Substitutions in an antibody Fv directed at a Neptuniibacter antidote protein

The surface covered by this antibody Fv is made of helices and adjoining loops, where exposed hydrophobic side chains lie among charged and polar ones. It belongs to a predicted plasmid maintenance system antidote protein from Neptuniibacter. All structures and changes in binding described here come from computation, and none from experiment.

The target, possibly one domain of the protein: MKILNGPPSVGEMIEELYLKPSRLDHSDAAEICQIDETLIGKIISGEEKIGYELAFKLAKGFNTTHSFWLNIQEDFDRADKGGSV

The starting Fv: VH: QVQLVQSGGGVVQPRRSLRLSCAASGFTFSDYPMHWVRQAPGKGLEWVAVILASSGRTYYADSVKGRFTVSRDNSKNTLYLQMNSLRAEDTSVYYCARLELLGIRGIDLSLSLDTWGQGTLVTVSS VL: QPVLTQPPSASGSPGQRVTISCSGSSSNSNYNSVNWYQQLPGTAPKLLIYSGNQRASGVPDRFSGSKSGTSASLAISGLQSEDEAVYYCAALYSSGGIQLVFGGGTKLTVL

Numbering runs sequentially along each chain. Binder residues are marked VH or VL, and unmarked residues are the target's. Each candidate is made from, and compared with, the best design so far, called the parent.

The first candidate has methionine in place of VH Leu111 and leucine in place of VL Tyr31, and its predicted affinity is much lower. Methionine still rests against Leu17 and Tyr18, while the new leucine loses the tyrosine's faint contact with Thr65 and Phe68. The hydrogen bond from VL Asn32 to Tyr18 also disappears. Neither substitution can be blamed alone.

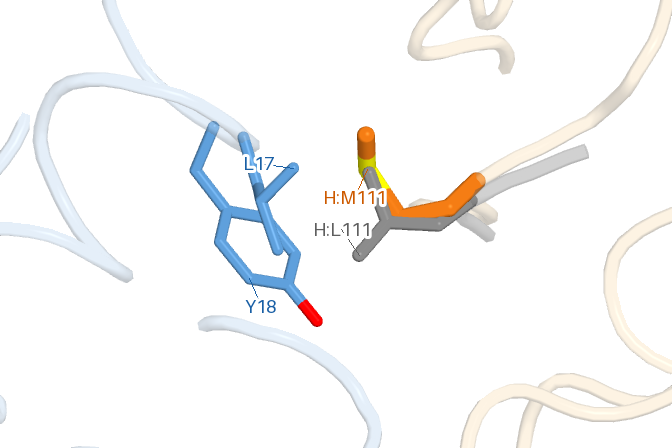
Methionine in place of VH Leu111 beside Leu17 and Tyr18, with the old side chain gray, the new one orange and the target's residues blue. Here and below, any dashes link polar atoms that lie close in one sampled model; the text goes by what most predictions agree on, which may be fewer bonds.

Aspartate in place of VH Leu101 ranks far worse. This CDR-H3 position gives up its packing against Tyr18 for a salt bridge with Arg23. An ion pair probably repays little of the cost of uncovering an aromatic ring and drawing a carboxylate out of water.

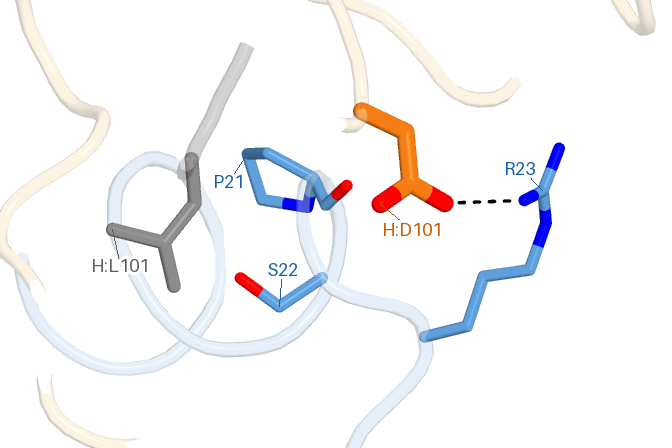
Aspartate in place of VH Leu101 near Pro21, Ser22 and Arg23, with the old binder laid onto the new pose.

Serine in place of VH Leu111 is expected to hurt greatly. Serine hydrogen-bonds to the backbone of Leu17 but no longer packs against Leu17 or Tyr18, and VL Asn32 loses its bond to Tyr18. The side chain seems too small to fill this site.

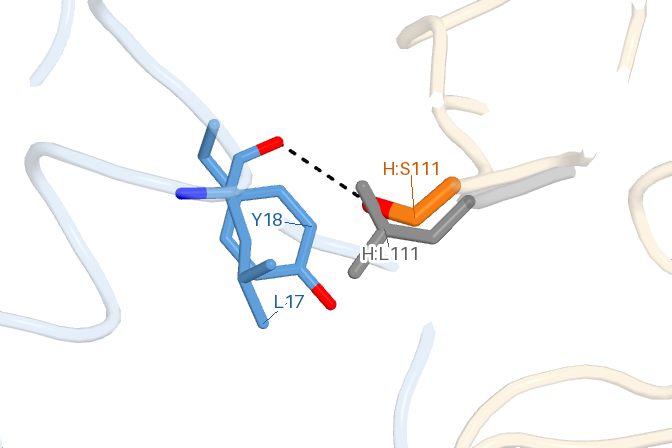
Serine in place of VH Leu111, with Leu17 and Tyr18.

A candidate with glutamate in place of VH Ser54, arginine in place of VH Ser55 and glutamine in place of VH Arg57 ranks worse. The glutamate pairs with Lys20, the new arginine takes over the salt bridge to Glu12, and glutamine bonds to the backbone of Gly6. Gone are the side-chain bond from VH Ser55 to Glu16 and the old arginine's packing against Leu4 and Glu12. Close fit in CDR-H2 may matter more than added charge pairing.

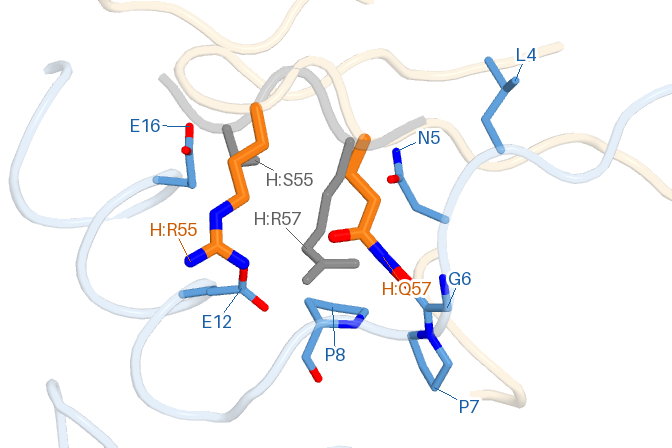
Arginine in place of VH Ser55 and glutamine in place of VH Arg57, near Gly6, Glu12 and Glu16.

With aspartate in place of VL Asn30 and glycine in place of VL Ser33, predicted affinity is essentially unchanged. The contact at the first position moves from Ser67 and Asn71 to Phe68, and glycine forfeits the serine's hydrogen bonds to Asn63. Those bonds appear either dispensable or compensated.

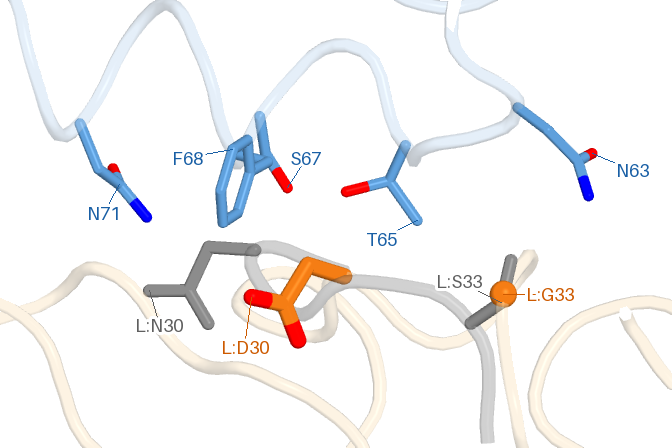
Aspartate in place of VL Asn30 and glycine in place of VL Ser33, near Asn63, Ser67, Phe68 and Asn71.

Glycine in place of VH Ser30, together with threonine in place of VL Ser94, ranks about level with the parent. The VH position only grazes Lys20 in either form. Threonine loses a hydrogen bond to the backbone of Phe68 but preserves the packing against Phe68 and Ile72, which may be the more useful contact.

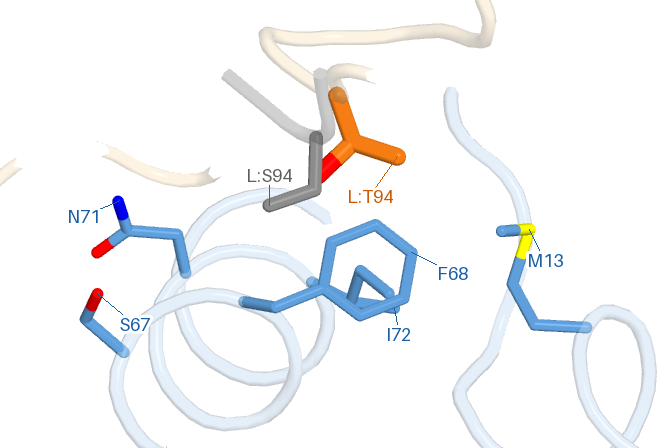
Threonine in place of VL Ser94, beside Phe68, Asn71 and Ile72.

Serine in place of VH Gly106, tyrosine in place of VH Asp108 and methionine in place of VL Leu92 make little predicted difference. All three positions have marginal contact beforehand, which may explain the tolerance. Afterwards serine has no stable partner, tyrosine skims Asn63, and methionine lies loosely by Leu17 and Phe68.

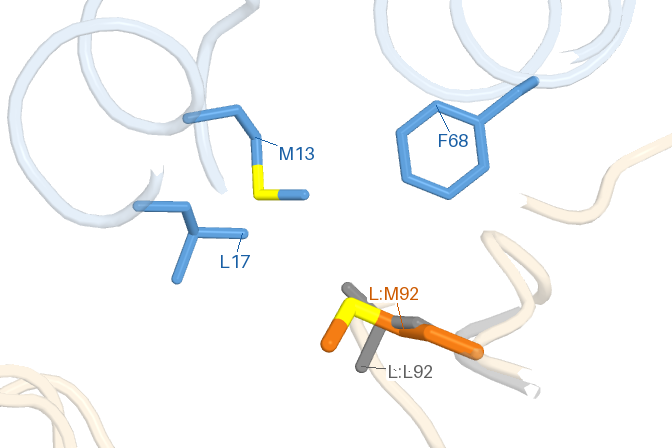
Methionine in place of VL Leu92, with Met13, Leu17 and Phe68.

Predicted affinity is lower with serine in place of VH Leu111 and isoleucine in place of VL Tyr31. Serine again exchanges its packing for a bond to the Leu17 backbone, while the isoleucine's backbone gains a bond to Thr65. The penalty is smaller than for serine alone, so the VL substitution may offset part of it.

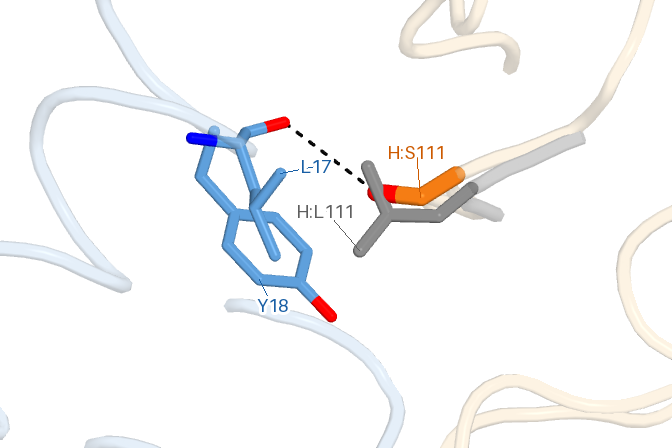
Serine in place of VH Leu111 in this candidate, beside Leu17 and Tyr18.

The next candidate carries glutamine in place of VH Asp31, tyrosine in place of VH Gly56 and proline in place of VL Asn32, and it ranks much as the parent does. Contact with Lys20 loosens, and the tyrosine finds no lasting partner. Proline removes the asparagine's hydrogen bond to Tyr18, suggesting that loss of this bond does not by itself explain the earlier setbacks.

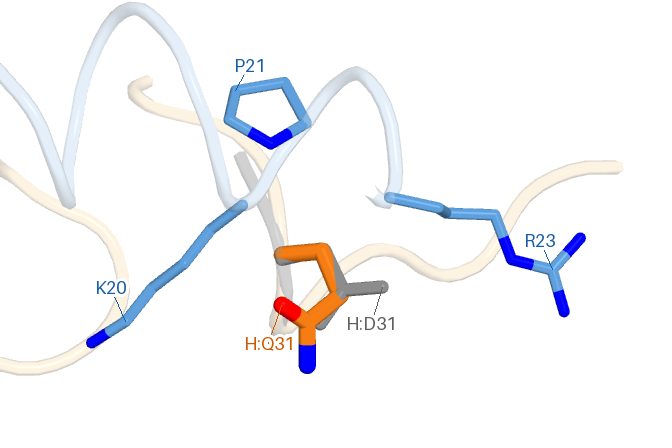
Glutamine in place of VH Asp31, near Lys20, Pro21 and Arg23.

Glutamate in place of VH Asp31 and aspartate in place of VH Ala53 are together expected to hurt. The glutamate reaches Arg23 in a salt bridge. The aspartate keeps the backbone bond to Glu16 but brings its own negative charge close to that residue, and repulsion plausibly outweighs the gain.

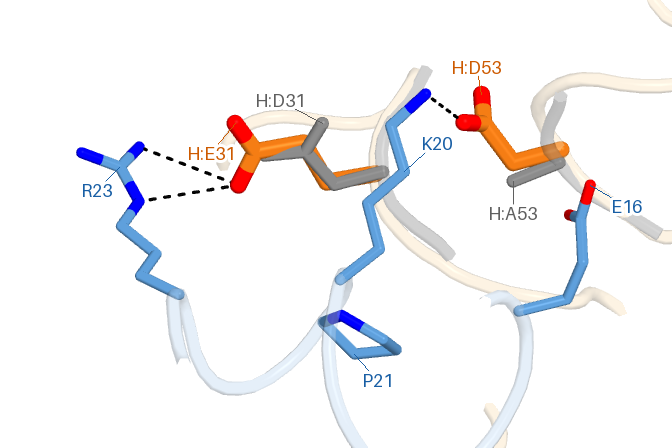
Glutamate in place of VH Asp31 and aspartate in place of VH Ala53, with Glu16, Lys20 and Arg23.

Histidine in place of VH Tyr32 ranks better, and this candidate becomes the parent. Both rings lie against Pro21. Elsewhere VH Thr58 gains a hydrogen bond to Asn5 and VH Arg57 leaves Leu4, but the contacts offer no clear reason for the improvement.

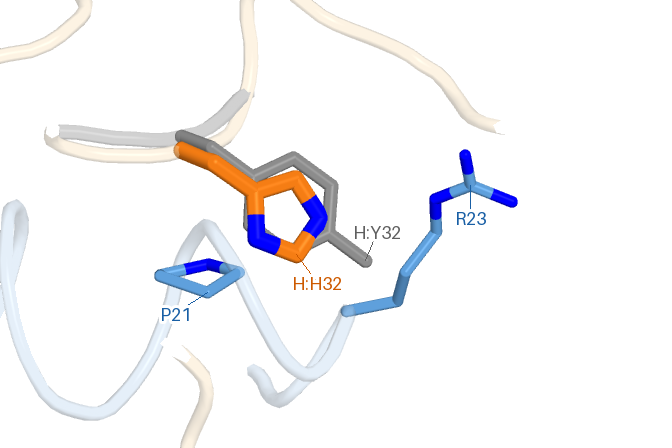
Histidine in place of VH Tyr32, beside Pro21 and Arg23.

With valine in place of VH Leu101 and asparagine in place of VH Leu111, predicted affinity is higher, and both are carried forward. Valine retains Tyr18 and adds contact with Pro21 and Ser22. Asparagine bonds to the Leu17 backbone, as serine does, yet also keeps the packing against Leu17 and Tyr18. A polar group may suit this site provided that it fills the space, although the two contributions cannot be separated.

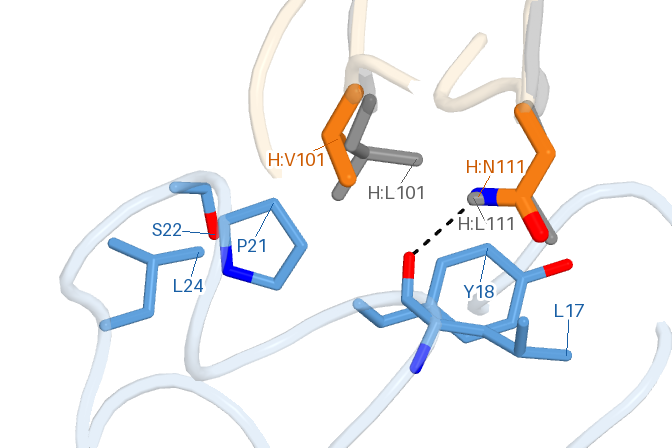
Valine in place of VH Leu101 and asparagine in place of VH Leu111, with Leu17, Tyr18, Pro21 and Ser22.

Arginine in place of VH Ile107 and proline in place of VH Leu109 leave the ranking about where it stands. Arginine forms a salt bridge with Glu31, while VH Arg105 loses its bridges to Asp28 and Glu31. Proline stays on Phe62 and trades Ile32 for packing and a backbone bond at Asn63. Gains and losses seem to cancel.

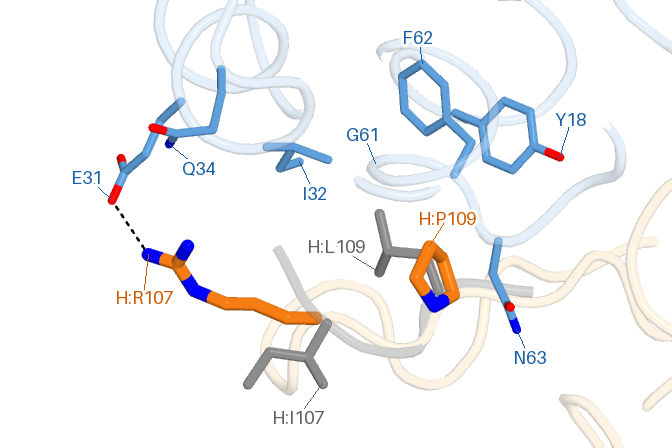
Arginine in place of VH Ile107 and proline in place of VH Leu109, near Glu31, Ile32, Phe62 and Asn63.

Combining valine in place of VH Pro33, lysine in place of VH Glu100 and proline in place of VH Leu109 lowers predicted affinity. Valine meets Leu17, lysine remains at the fringe of Pro21, and proline leaves Ile32 to lie against Tyr18, Phe62 and Asn63. The Fv shifts on the target, and CDR-H1 loses packing against Lys20 and Pro21, which may contribute to the decline.

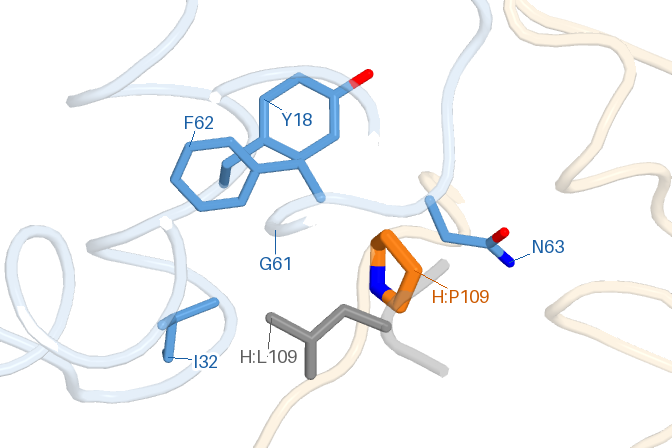
Proline in place of VH Leu109, with Tyr18, Ile32, Phe62 and Asn63.

On its own, proline in place of VH Leu109 ranks worse. It again exchanges Ile32 for Asn63, and the bridge from VH Arg105 to Glu31 is lost. Leucine's reach across Ile32 and Phe62 therefore seems useful, and arginine in place of VH Ile107 probably compensates for the proline in the earlier pairing.

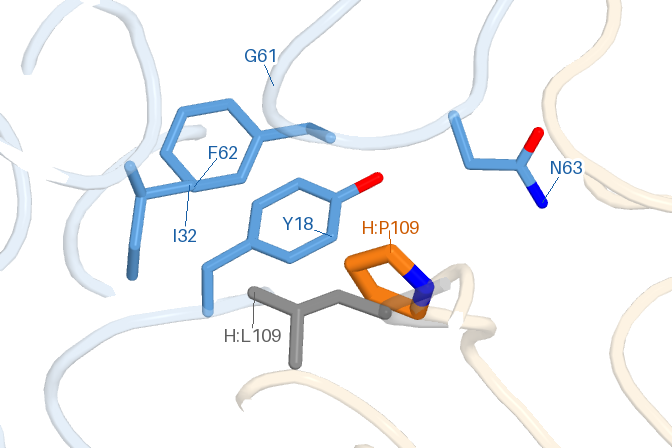
Proline in place of VH Leu109 as a single substitution, near Ile32, Phe62 and Asn63.

Glycine in place of VH Ser54 and aspartate in place of VH Gly106 are predicted to be neutral together. Glycine drops the serine's contacts with Lys20 but maintains the backbone bond to Glu16, which needs no side chain. The aspartate makes no persistent contact, at a position that only brushes Ile32 in the parent.

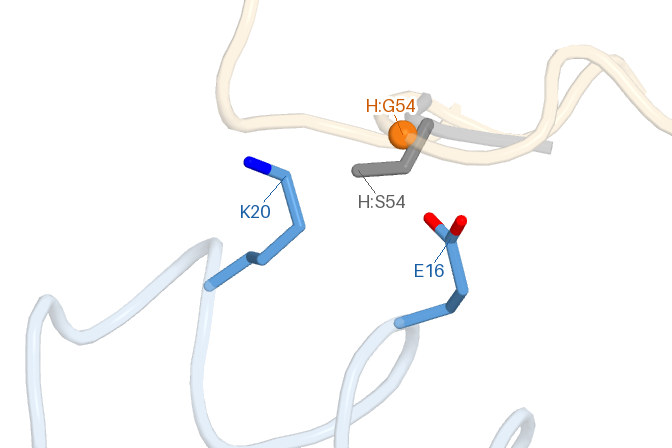
Glycine in place of VH Ser54, with Glu16 and Lys20.

Glycine in place of VH Ala53, phenylalanine in place of VH Tyr59 and lysine in place of VL Ser51 are jointly expected to help, and all are kept. Glycine preserves the backbone bond to Glu16, phenylalanine still covers Pro8, and lysine lies against Asn63 instead of hydrogen-bonding to it. New bonds link VH Ser54 to Glu16 and VH Asp108 to Asn63, so the benefit may be indirect, and it cannot be assigned to any one substitution.

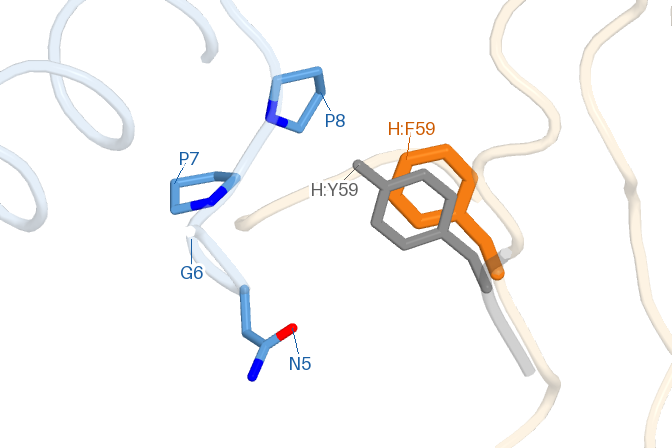
Phenylalanine in place of VH Tyr59, beside Asn5, Gly6, Pro7 and Pro8.

This candidate is the best overall. It differs from the start by VH His32, VH Gly53, VH Phe59, VH Val101, VH Asn111 and VL Lys51, ranks far better, and has a confidently predicted interface.

Its sequence: VH: QVQLVQSGGGVVQPRRSLRLSCAASGFTFSDHPMHWVRQAPGKGLEWVAVILGSSGRTFYADSVKGRFTVSRDNSKNTLYLQMNSLRAEDTSVYYCARLEVLGIRGIDLSNSLDTWGQGTLVTVSS VL: QPVLTQPPSASGSPGQRVTISCSGSSSNSNYNSVNWYQQLPGTAPKLLIYKGNQRASGVPDRFSGSKSGTSASLAISGLQSEDEAVYYCAALYSSGGIQLVFGGGTKLTVL

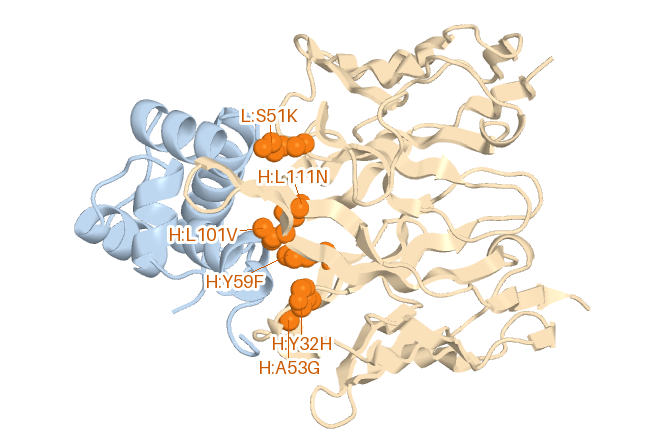
The whole final complex, with the target pale blue, the binder pale orange and the side chains that differ from the start as orange spheres.

The predictions favor a binder whose CDR-H3 keeps the target's hydrophobic patches covered. This means a nonpolar side chain such as VH Val101 against Tyr18 and Pro21, accompanied by VH Asn111, which both packs and hydrogen-bonds, and VH Leu109 spanning Ile32 and Phe62. Around this center, the preferred design has small residues at VH positions 53 to 55 bonding to Glu16, VH Arg57 and VH Arg105 pairing with Glu12 and Asp28, and the rings of VH His32 and VH Phe59 on Pro21 and Pro8. VL follows Asn63 to Thr65 with backbone bonds, packs against Phe68 and Ile72, and tolerates several substitutions. The predictions disfavor aspartate at VH position 101, serine at VH position 111 and an uncompensated proline at VH position 109, and, less certainly, an acidic side chain beside Glu16. They give no support to sacrificing existing packing for a new salt bridge.